Researcher: The target is Fumarase D, and the binder is an antibody Fv.
Target sequence: MKDRTYESITSEDEVCCIIGQAVIELSTEQQPVTKSTLALKLLSMADRDSDDERVLLYWIARKAINQPQYLVNQQQQWA
Starting design: VH: QVQLKESGPGLVAPSQSLSITCTVSGFSLKNAIVNWVRQPPGKGLEWLGMIMTEGDTSYNSALKSRLSISKDNSKSQVFLKMNSLHTDDTARYYCARLHKTRIRYWGQGTTLTVSS VL: DIQMTQSPASLSASVGETVTITCRASGNIFYALAWYQQKQGKSPQLLVYYALSLQDGVPSRFSGSGSGTQYSLKINSLQPEDFGSYYCQHLDVTVMTFGGGTKLEIK

Folding the sequences together gives this model.
């Protein structure tokens, strides 16, 4: 297993799960799902996550919501 | 308690190389992201780069060709190396821990003077 | 890379006044902005993170505001200990950018 290829695939799946969790939390709190509310929710999720290695995933998630091409460009780095 | 402390040569001649060591305590370096920031006399803060938990680095694009950041987790040390020094590299150099999304902990800084 | 433009570059104000310092980003940064205070000869200290959240131990006379590309730090009822330099900072995944700074002088 190549670390870069495996980590890239794993990170993309985790980024999608993190975004999905943010949507679920906003919906549970009966708040609108917008780029702004998601961006703020992702920051609060990052603060409460005890796993310091996951902090980068929250930043990637925030960037992906606002510039989805970032995920496409990141995937192409592993070619 | 979280602490970072920089140590460096103080005075270096132009065209030589800089090596500064940041010694950390109060946290495990293998789980931390550490940044280098410099401040020329009377001027603003300039980000130089960072080293992430897995050892990957990111650099200020204007300085990338001259910079190298590395670490030794077992010694709790982060290293900044800068080649081909100029007099305008004279500055106070800080190491700082990025925690979550902001820098909460700064070292005291060490002054580098580049002069013949 | 996102560029941060901070204004004003310098500011003089009297004790008791309210001042506002502004940072403008070259693109939407969605609250990913922090404010730091640096007193002369000292390391910077975090005041505000996520654009709006006050760091523990920072006096409530400091507040952050803004959205999109424009953010502000407001200092109500200025005190003598507030003089110094102020910097905004943005983190774009792994690329960090500081504003040019604002020197605040107390009359």
């Amino acid at each position: 297993m190549k670390d870069r290829t495996y980590e890239s695939i794993t990170s993309e799946d985790e980024v999608c799960c993190i975004i999905g969790q943010a949507v679920i939390e906003l919906s549970t709190e009966q708040q609108p799902v917008t780029k702004s509310t998601l961006a703020l929710k992702l920051l609060s999720m990052a603060d409460r996550d005890s796993d310091d290695e996951r902090v980068l995933l929250y930043w990637i998630a925030r960037k992906a919501i606002n510039q989805p091409q970032y995920l496409v460009n990141q995937q192409q780095q592993w070619a | 308690q979280v602490q970072l402390k920089e140590s460096g040569p103080g005075l270096v001649a132009p065209s030589q190389s800089l090596s500064i060591t940041c010694t950390v305590s109060g946290f495990s370096l293998k789980n931390a992201i550490v940044n280098w920031v410099r401040q020329p006399p009377g001027k603003g803060l300039e980000w130089l780069g960072m080293i992430m938990t897995e050892g990957d680095t990111s650099y200020n694009s204007a300085l990338k060709s001259r910079l190298s950041i590395s670490k030794d987790n077992s010694k709790s040390q982060v290293f900044l190396k800068m080649n081909s020094l100029h007099t305008d590299d004279t500055a106070r150099y800080y190491c700082a821990r990025l925690h979550k999304t902001r820098i909460r902990y700064w070292g005291q800084g060490t002054t580098l003077t580049v002069s013949s | 890379d996102i560029q941060m433009t901070q204004s004003p570059a310098s500011l003089s104000a009297s004790v008791g006044e309210t001042v506002t310092i502004t940072c403008r980003a070259s693109g939407n940064i969605f609250y990913a902005l922090a404010w730091y205070q640096q007193k002369q000869g000292k390391s910077p200290q975090l005041l505000v993170y996520y654009a709006l959240s006050l760091q523990d131990g920072v006096p409530s006379r400091f507040s952050g505001s803004g959205s999109g590309t424009q953010y502000s730090l407001k200092i109500n009822s200025l005190q003598p200990e507030d003089f110094g330099s102020y910097y905004c900072q943005h983190l774009d995944v792994t690329v960090m950018t500081f504003g040019g700074g604002t020197k605040l002088e107390i009359k």
Where is the site?

Modeller: It is mostly helical, running from K35 to Y70, with D49 and D51 in a loop. It offers hydrophobic residues such as L43, V55 and W59, the acidic D47, D52 and E53, and the basic R62 and K63. H: and L: mark the antibody's heavy and light chains, each numbered sequentially, and target residues have no prefix. All structures and binding changes here come from computational prediction, not from laboratory measurement.

Researcher: What does the first step, H:I33F in CDR-H1, do?

Modeller: It is predicted to bind better and becomes the parent sequence, the baseline for the next replacement. Neither isoleucine nor phenylalanine holds a consistent contact with the target here, so the contacts do not explain the gain.

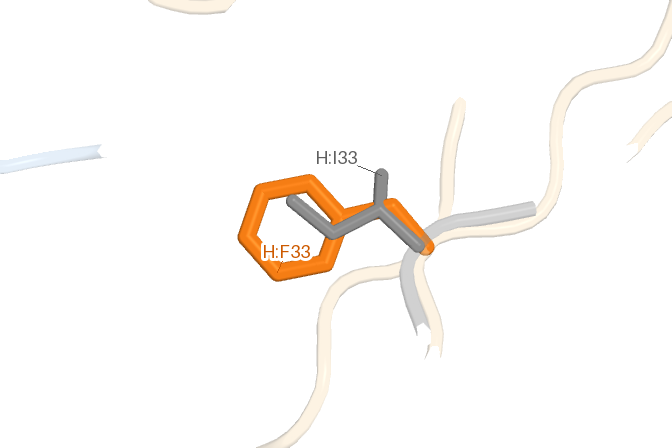
H:I33F, with the old side chain gray and the new one orange; target residues are blue in these close-ups, but none is near enough to appear here. Each close-up shows one of several predicted models, with close polar atoms joined by dashes; the text counts only contacts that most of the models share.

Researcher: And L:V93I, in CDR-L3?

Modeller: Predicted binding is about the same, so valine stays. Both side chains rest against W59 and K63. The longer isoleucine also reaches Y70, but neighbouring L:D92 loses its packing against K63, and the two effects may cancel.

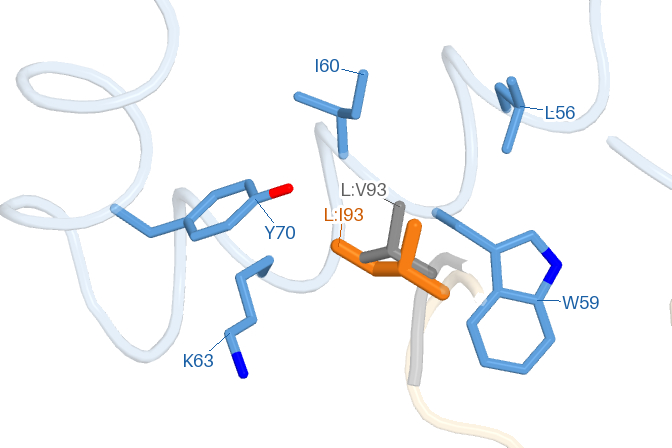
L:V93I with target residues L56, W59, I60, K63 and Y70.

Researcher: How about L:Y31S in CDR-L1 together with L:D92L in CDR-L3?

Modeller: That pair is predicted to bind far worse and is dropped. In the parent sequence, L:Y31 lies against L40 and L:D92 forms a salt bridge with K63. The variant cannot be placed reliably on the target, so its contacts are unknown. Leucine cannot pair with a lysine's charge, which is a plausible cause, but this step does not separate the two replacements.

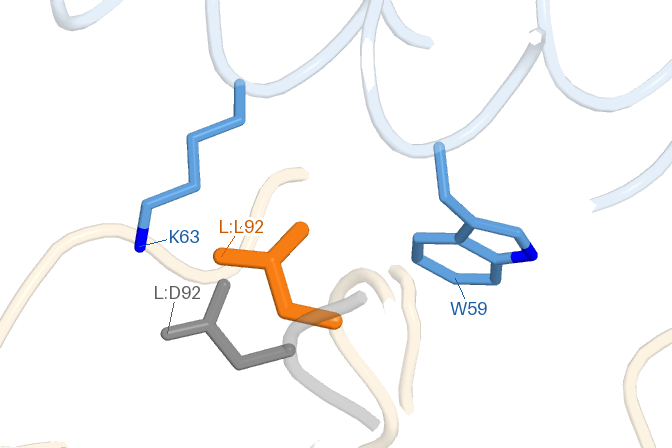
L:D92L, overlaid on the parent sequence's pose, with W59 and K63.

Researcher: What about L:Y31G with L:L91A, in the same two loops?

Modeller: The prediction is worse binding, and neither is kept. Glycine only grazes L40 and L43, where tyrosine sits against L40. Alanine still meets W59, though with less hydrophobic surface to offer than leucine. L:V93 picks up I60, while L:D92 stops packing against K63. Either truncation could account for the loss.

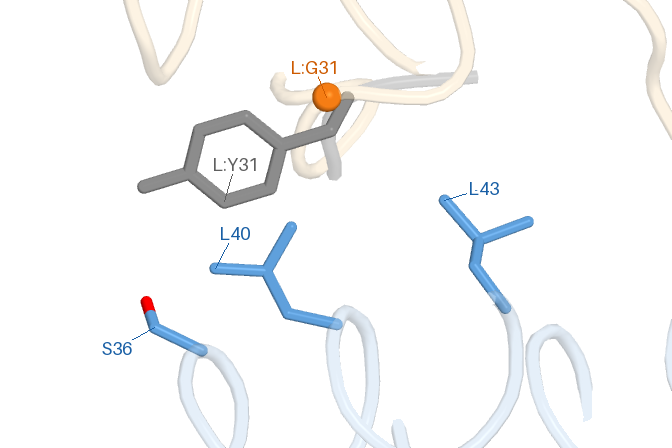
L:Y31G with S36, L40 and L43.

Researcher: Moving to CDR-H3, what comes of H:T101F?

Modeller: This variant is predicted to bind better, and it becomes the parent sequence. Threonine touches only W59, whereas phenylalanine nestles among L43, Y58, W59 and R62. Around it, H:F33 now meets V55 and W59, and H:M50 meets W59, although L:A32 loses W59 and L:D92 its packing against K63. The ring seems to fill a largely hydrophobic space that the small, polar threonine leaves open.

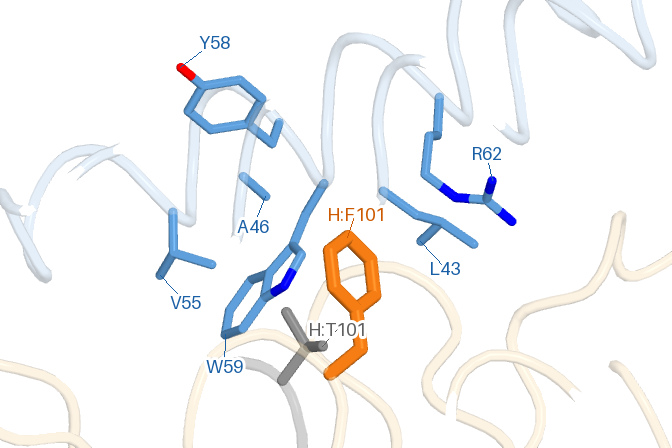
H:T101F with L43, A46, V55, Y58, W59 and R62.

Researcher: And H:F101I, at that same position?

Modeller: It is predicted to bind far worse, so phenylalanine remains. Isoleucine keeps L43 and W59 and adds V55, but misses Y58 and R62. H:F33, H:M50 and H:L98 all lose W59, while L:A32 and L:V93 gain it. Being hydrophobic is apparently not enough here; the reach and flat face of the ring probably matter too.

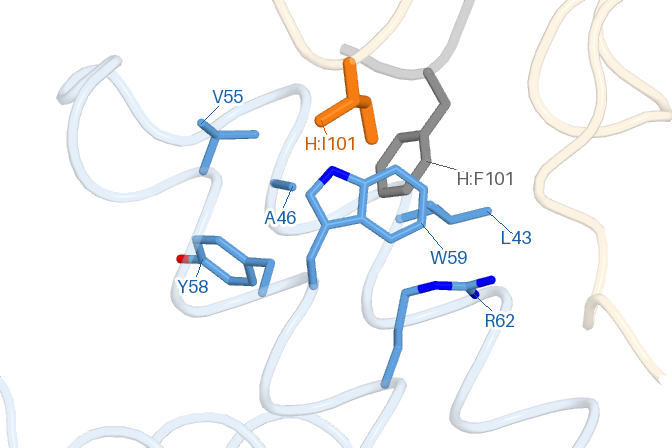
H:F101I with L43, A46, V55, Y58, W59 and R62.

Researcher: What happens with H:F101L and H:R102N together?

Modeller: Far worse binding is predicted, and both are discarded. Leucine contacts V55 and W59 but not L43, Y58 or R62, and the neutral asparagine gives up the salt bridge from H:R102 to D47. H:F33 and H:M50 also come away from the target. New hydrogen bonds, from H:T53 to E53 and from H:K100 to the D47 backbone, evidently do not compensate. The result fits a preference for the ring, though the lost charge may contribute.

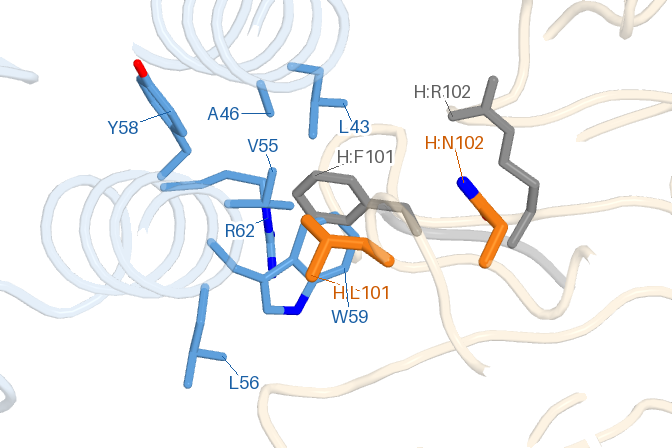
H:F101L and H:R102N with L43, V55, Y58, W59 and R62.

Researcher: Back in CDR-L1, how does L:F30Y fare?

Modeller: There is no appreciable change in predicted binding, and the parent sequence stands. Either ring lies along K35, S36, A39 and N66, with a backbone hydrogen bond to R62. Tyrosine adds a hydrogen bond to N66, while H:M50 loses W59. The new bond may bring little because it replaces bonds to water.

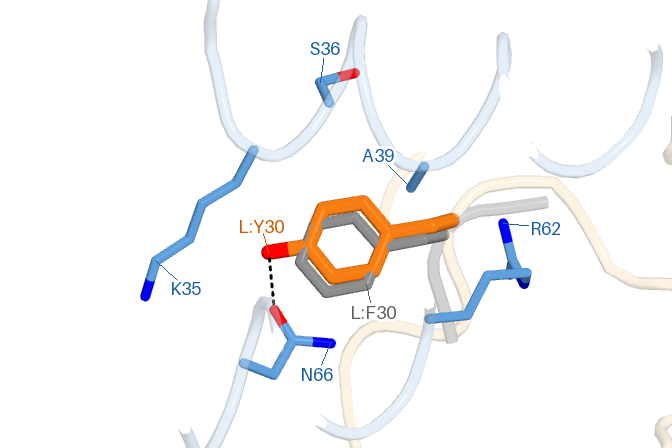
L:F30Y with K35, S36, A39, R62 and N66.

Researcher: And L:Y31A combined with L:T94G in CDR-L3?

Modeller: Together they are predicted to bind better, and both enter the parent sequence. Alanine just brushes L40 and L43, giving up tyrosine's firmer contact with L40, and glycine has only a faint contact with W59 where threonine sits against it. Meanwhile L:V93 gains W59 and I60. The smaller residues may let CDR-L3 settle closer, but neither can be credited alone. Small residues at L:31 also appear in pairs predicted to bind worse, so shrinking it is no general rule.

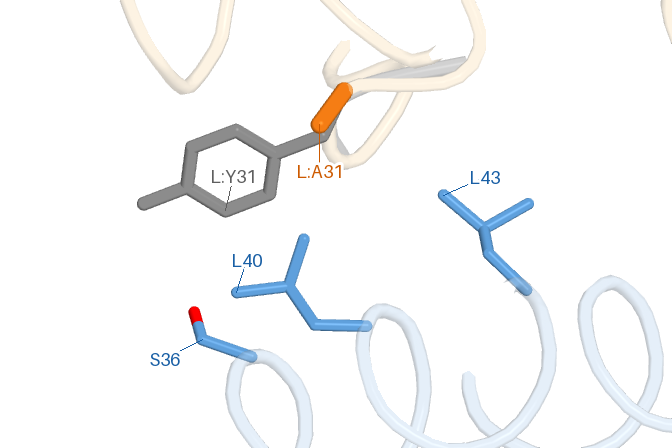
L:Y31A with S36, L40 and L43.

Researcher: What does L:F30W do?

Modeller: Predicted binding stays level, and the replacement is not kept. Tryptophan preserves the contacts with K35, S36 and A39 and the backbone bond to R62, and it both touches and hydrogen bonds to N66. As with tyrosine, that bond brings no clear benefit, suggesting that these aromatic rings serve about equally.

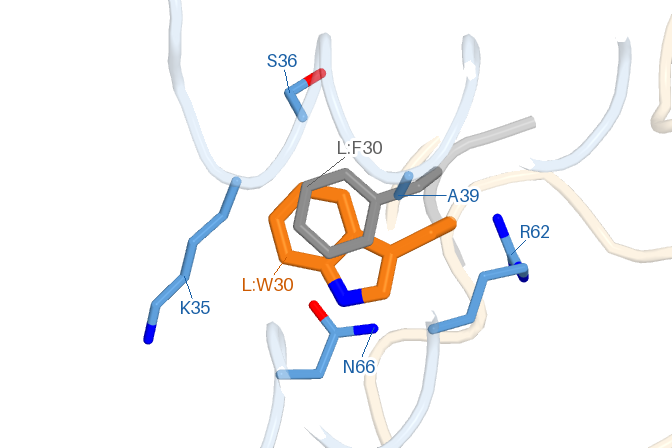
L:F30W with K35, S36, A39, R62 and N66.

Researcher: And H:M52Q, in CDR-H2?

Modeller: The two are predicted to bind about equally, so methionine stays. Each side chain only skims L56 and W59, and elsewhere L:V93 loses I60. So marginal a contact probably makes the added polarity unimportant.

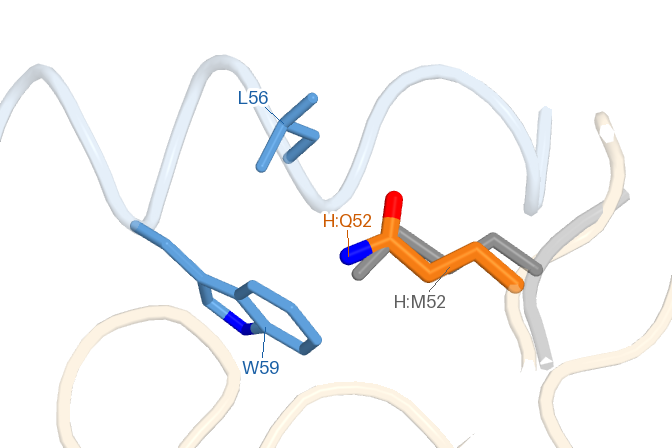
H:M52Q with L56 and W59.

Researcher: What is the effect of H:K100G, in CDR-H3?

Modeller: It is predicted to bind worse, and lysine is retained. Lysine runs along A46, D47 and V55, hydrogen bonds to the backbones of A46 and D49, and forms a salt bridge with D52. Glycine keeps only the backbone hydrogen bond to W59. H:H99 makes new bonds to D52 and the D47 backbone, and H:F101 reaches A46, but these seem a poor substitute for a long, positive side chain in an acidic region.

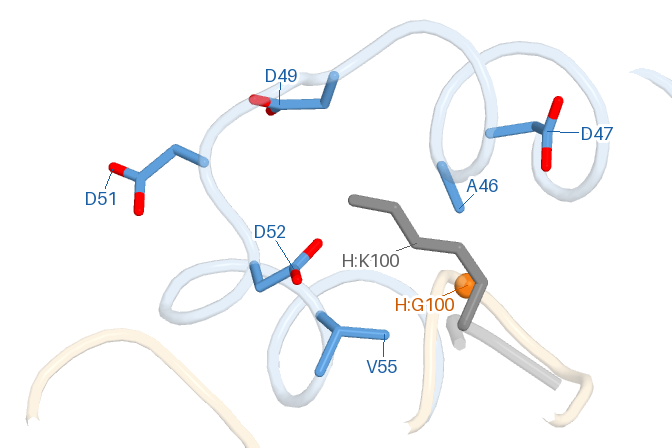
H:K100G with A46, D47, D49, D51, D52 and V55.

Researcher: How about H:R102K?

Modeller: Worse binding is predicted, so arginine stays. Both form a salt bridge with D47, and H:F101 even gains A46, so the contacts alone do not account for it. Arginine's flat guanidinium group may engage the carboxylate better than lysine's amine.

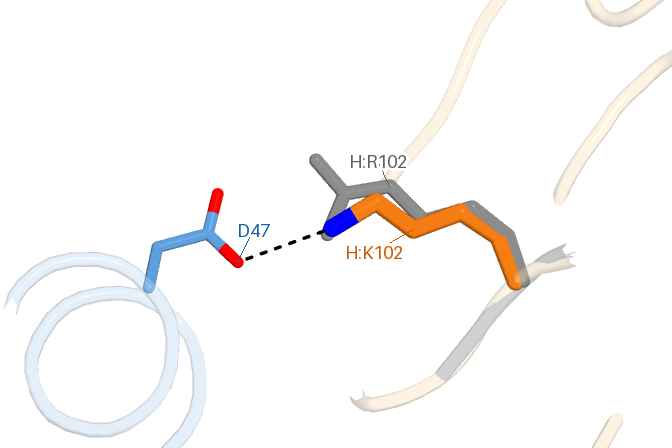
H:R102K with D47.

Researcher: And H:F33I with H:T53H, in CDR-H1 and CDR-H2?

Modeller: The pair is predicted to bind much like the parent sequence and is not adopted. Going back to isoleucine keeps W59 but loses V55. Histidine maintains threonine's contact with E53, and also leans on D52 and hydrogen bonds to its backbone. A gain at one position may offset a loss at the other.

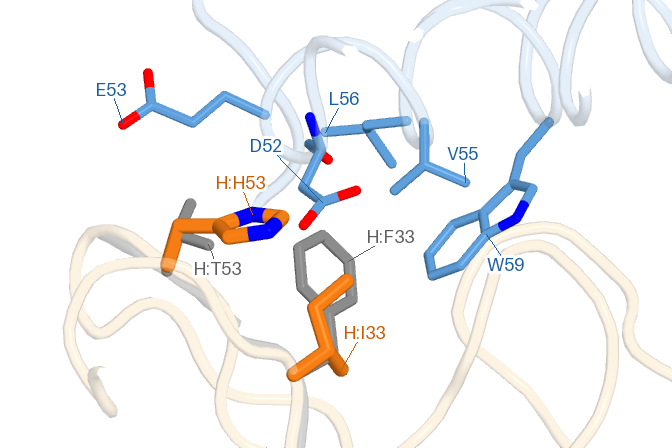
H:F33I and H:T53H with D52, E53, V55, L56 and W59.

Researcher: What about H:K100V with L:A31Y?

Modeller: This combination is predicted to bind worse, and the parent sequence is unchanged. Valine keeps A46 and the backbone bond to W59, but loses the salt bridge with D52 and lysine's other contacts. Tyrosine regains L40, while H:T53 loses E53 and H:F101 loses Y58. Removing lysine is a likely cause, given the glycine result, but the tyrosine may share responsibility.

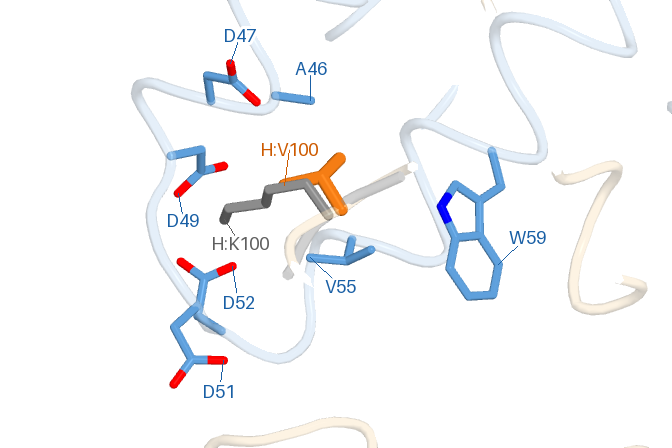
H:K100V with A46, D47, D49, D52, V55 and W59.

Researcher: Which design comes out best overall?

Modeller: The one carrying H:I33F, H:T101F, L:Y31A and L:T94G. It is predicted to bind far better than the starting design, and its interface is modelled with confidence.
Final design: VH: QVQLKESGPGLVAPSQSLSITCTVSGFSLKNAFVNWVRQPPGKGLEWLGMIMTEGDTSYNSALKSRLSISKDNSKSQVFLKMNSLHTDDTARYYCARLHKFRIRYWGQGTTLTVSS VL: DIQMTQSPASLSASVGETVTITCRASGNIFAALAWYQQKQGKSPQLLVYYALSLQDGVPSRFSGSGSGTQYSLKINSLQPEDFGSYYCQHLDVGVMTFGGGTKLEIK

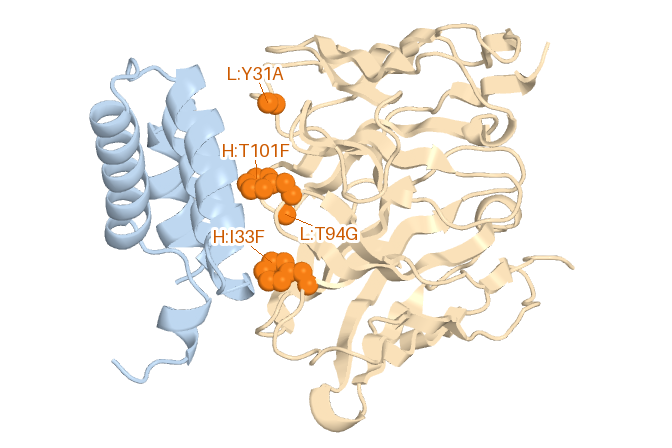
The whole final complex, with the target pale blue, the binder pale orange and the side chains that differ from the start as orange spheres.

Researcher: So what does this target want from a binder?

Modeller: The predictions favor hydrophobic enclosure of W59, with an aromatic ring at H:101 that also reaches L43, Y58 and R62, supported by H:F33, H:M50, H:L98, L:L91 and L:V93. On the acidic side they favor lysine at H:100 for D52 and arginine at H:102 for D47; H:R97 and L:Y50 also engage those aspartates, though neither is varied here. L:D92 pairs with K63 and seems worth keeping. Phenylalanine, tyrosine or tryptophan suits L:30, and alanine at L:31 with glycine at L:94 is favored as a pair.

They argue against aliphatic side chains at H:101, short uncharged ones at H:100, and even the conservative lysine at H:102. An extra hydrogen bond to N66 brings no clear predicted gain.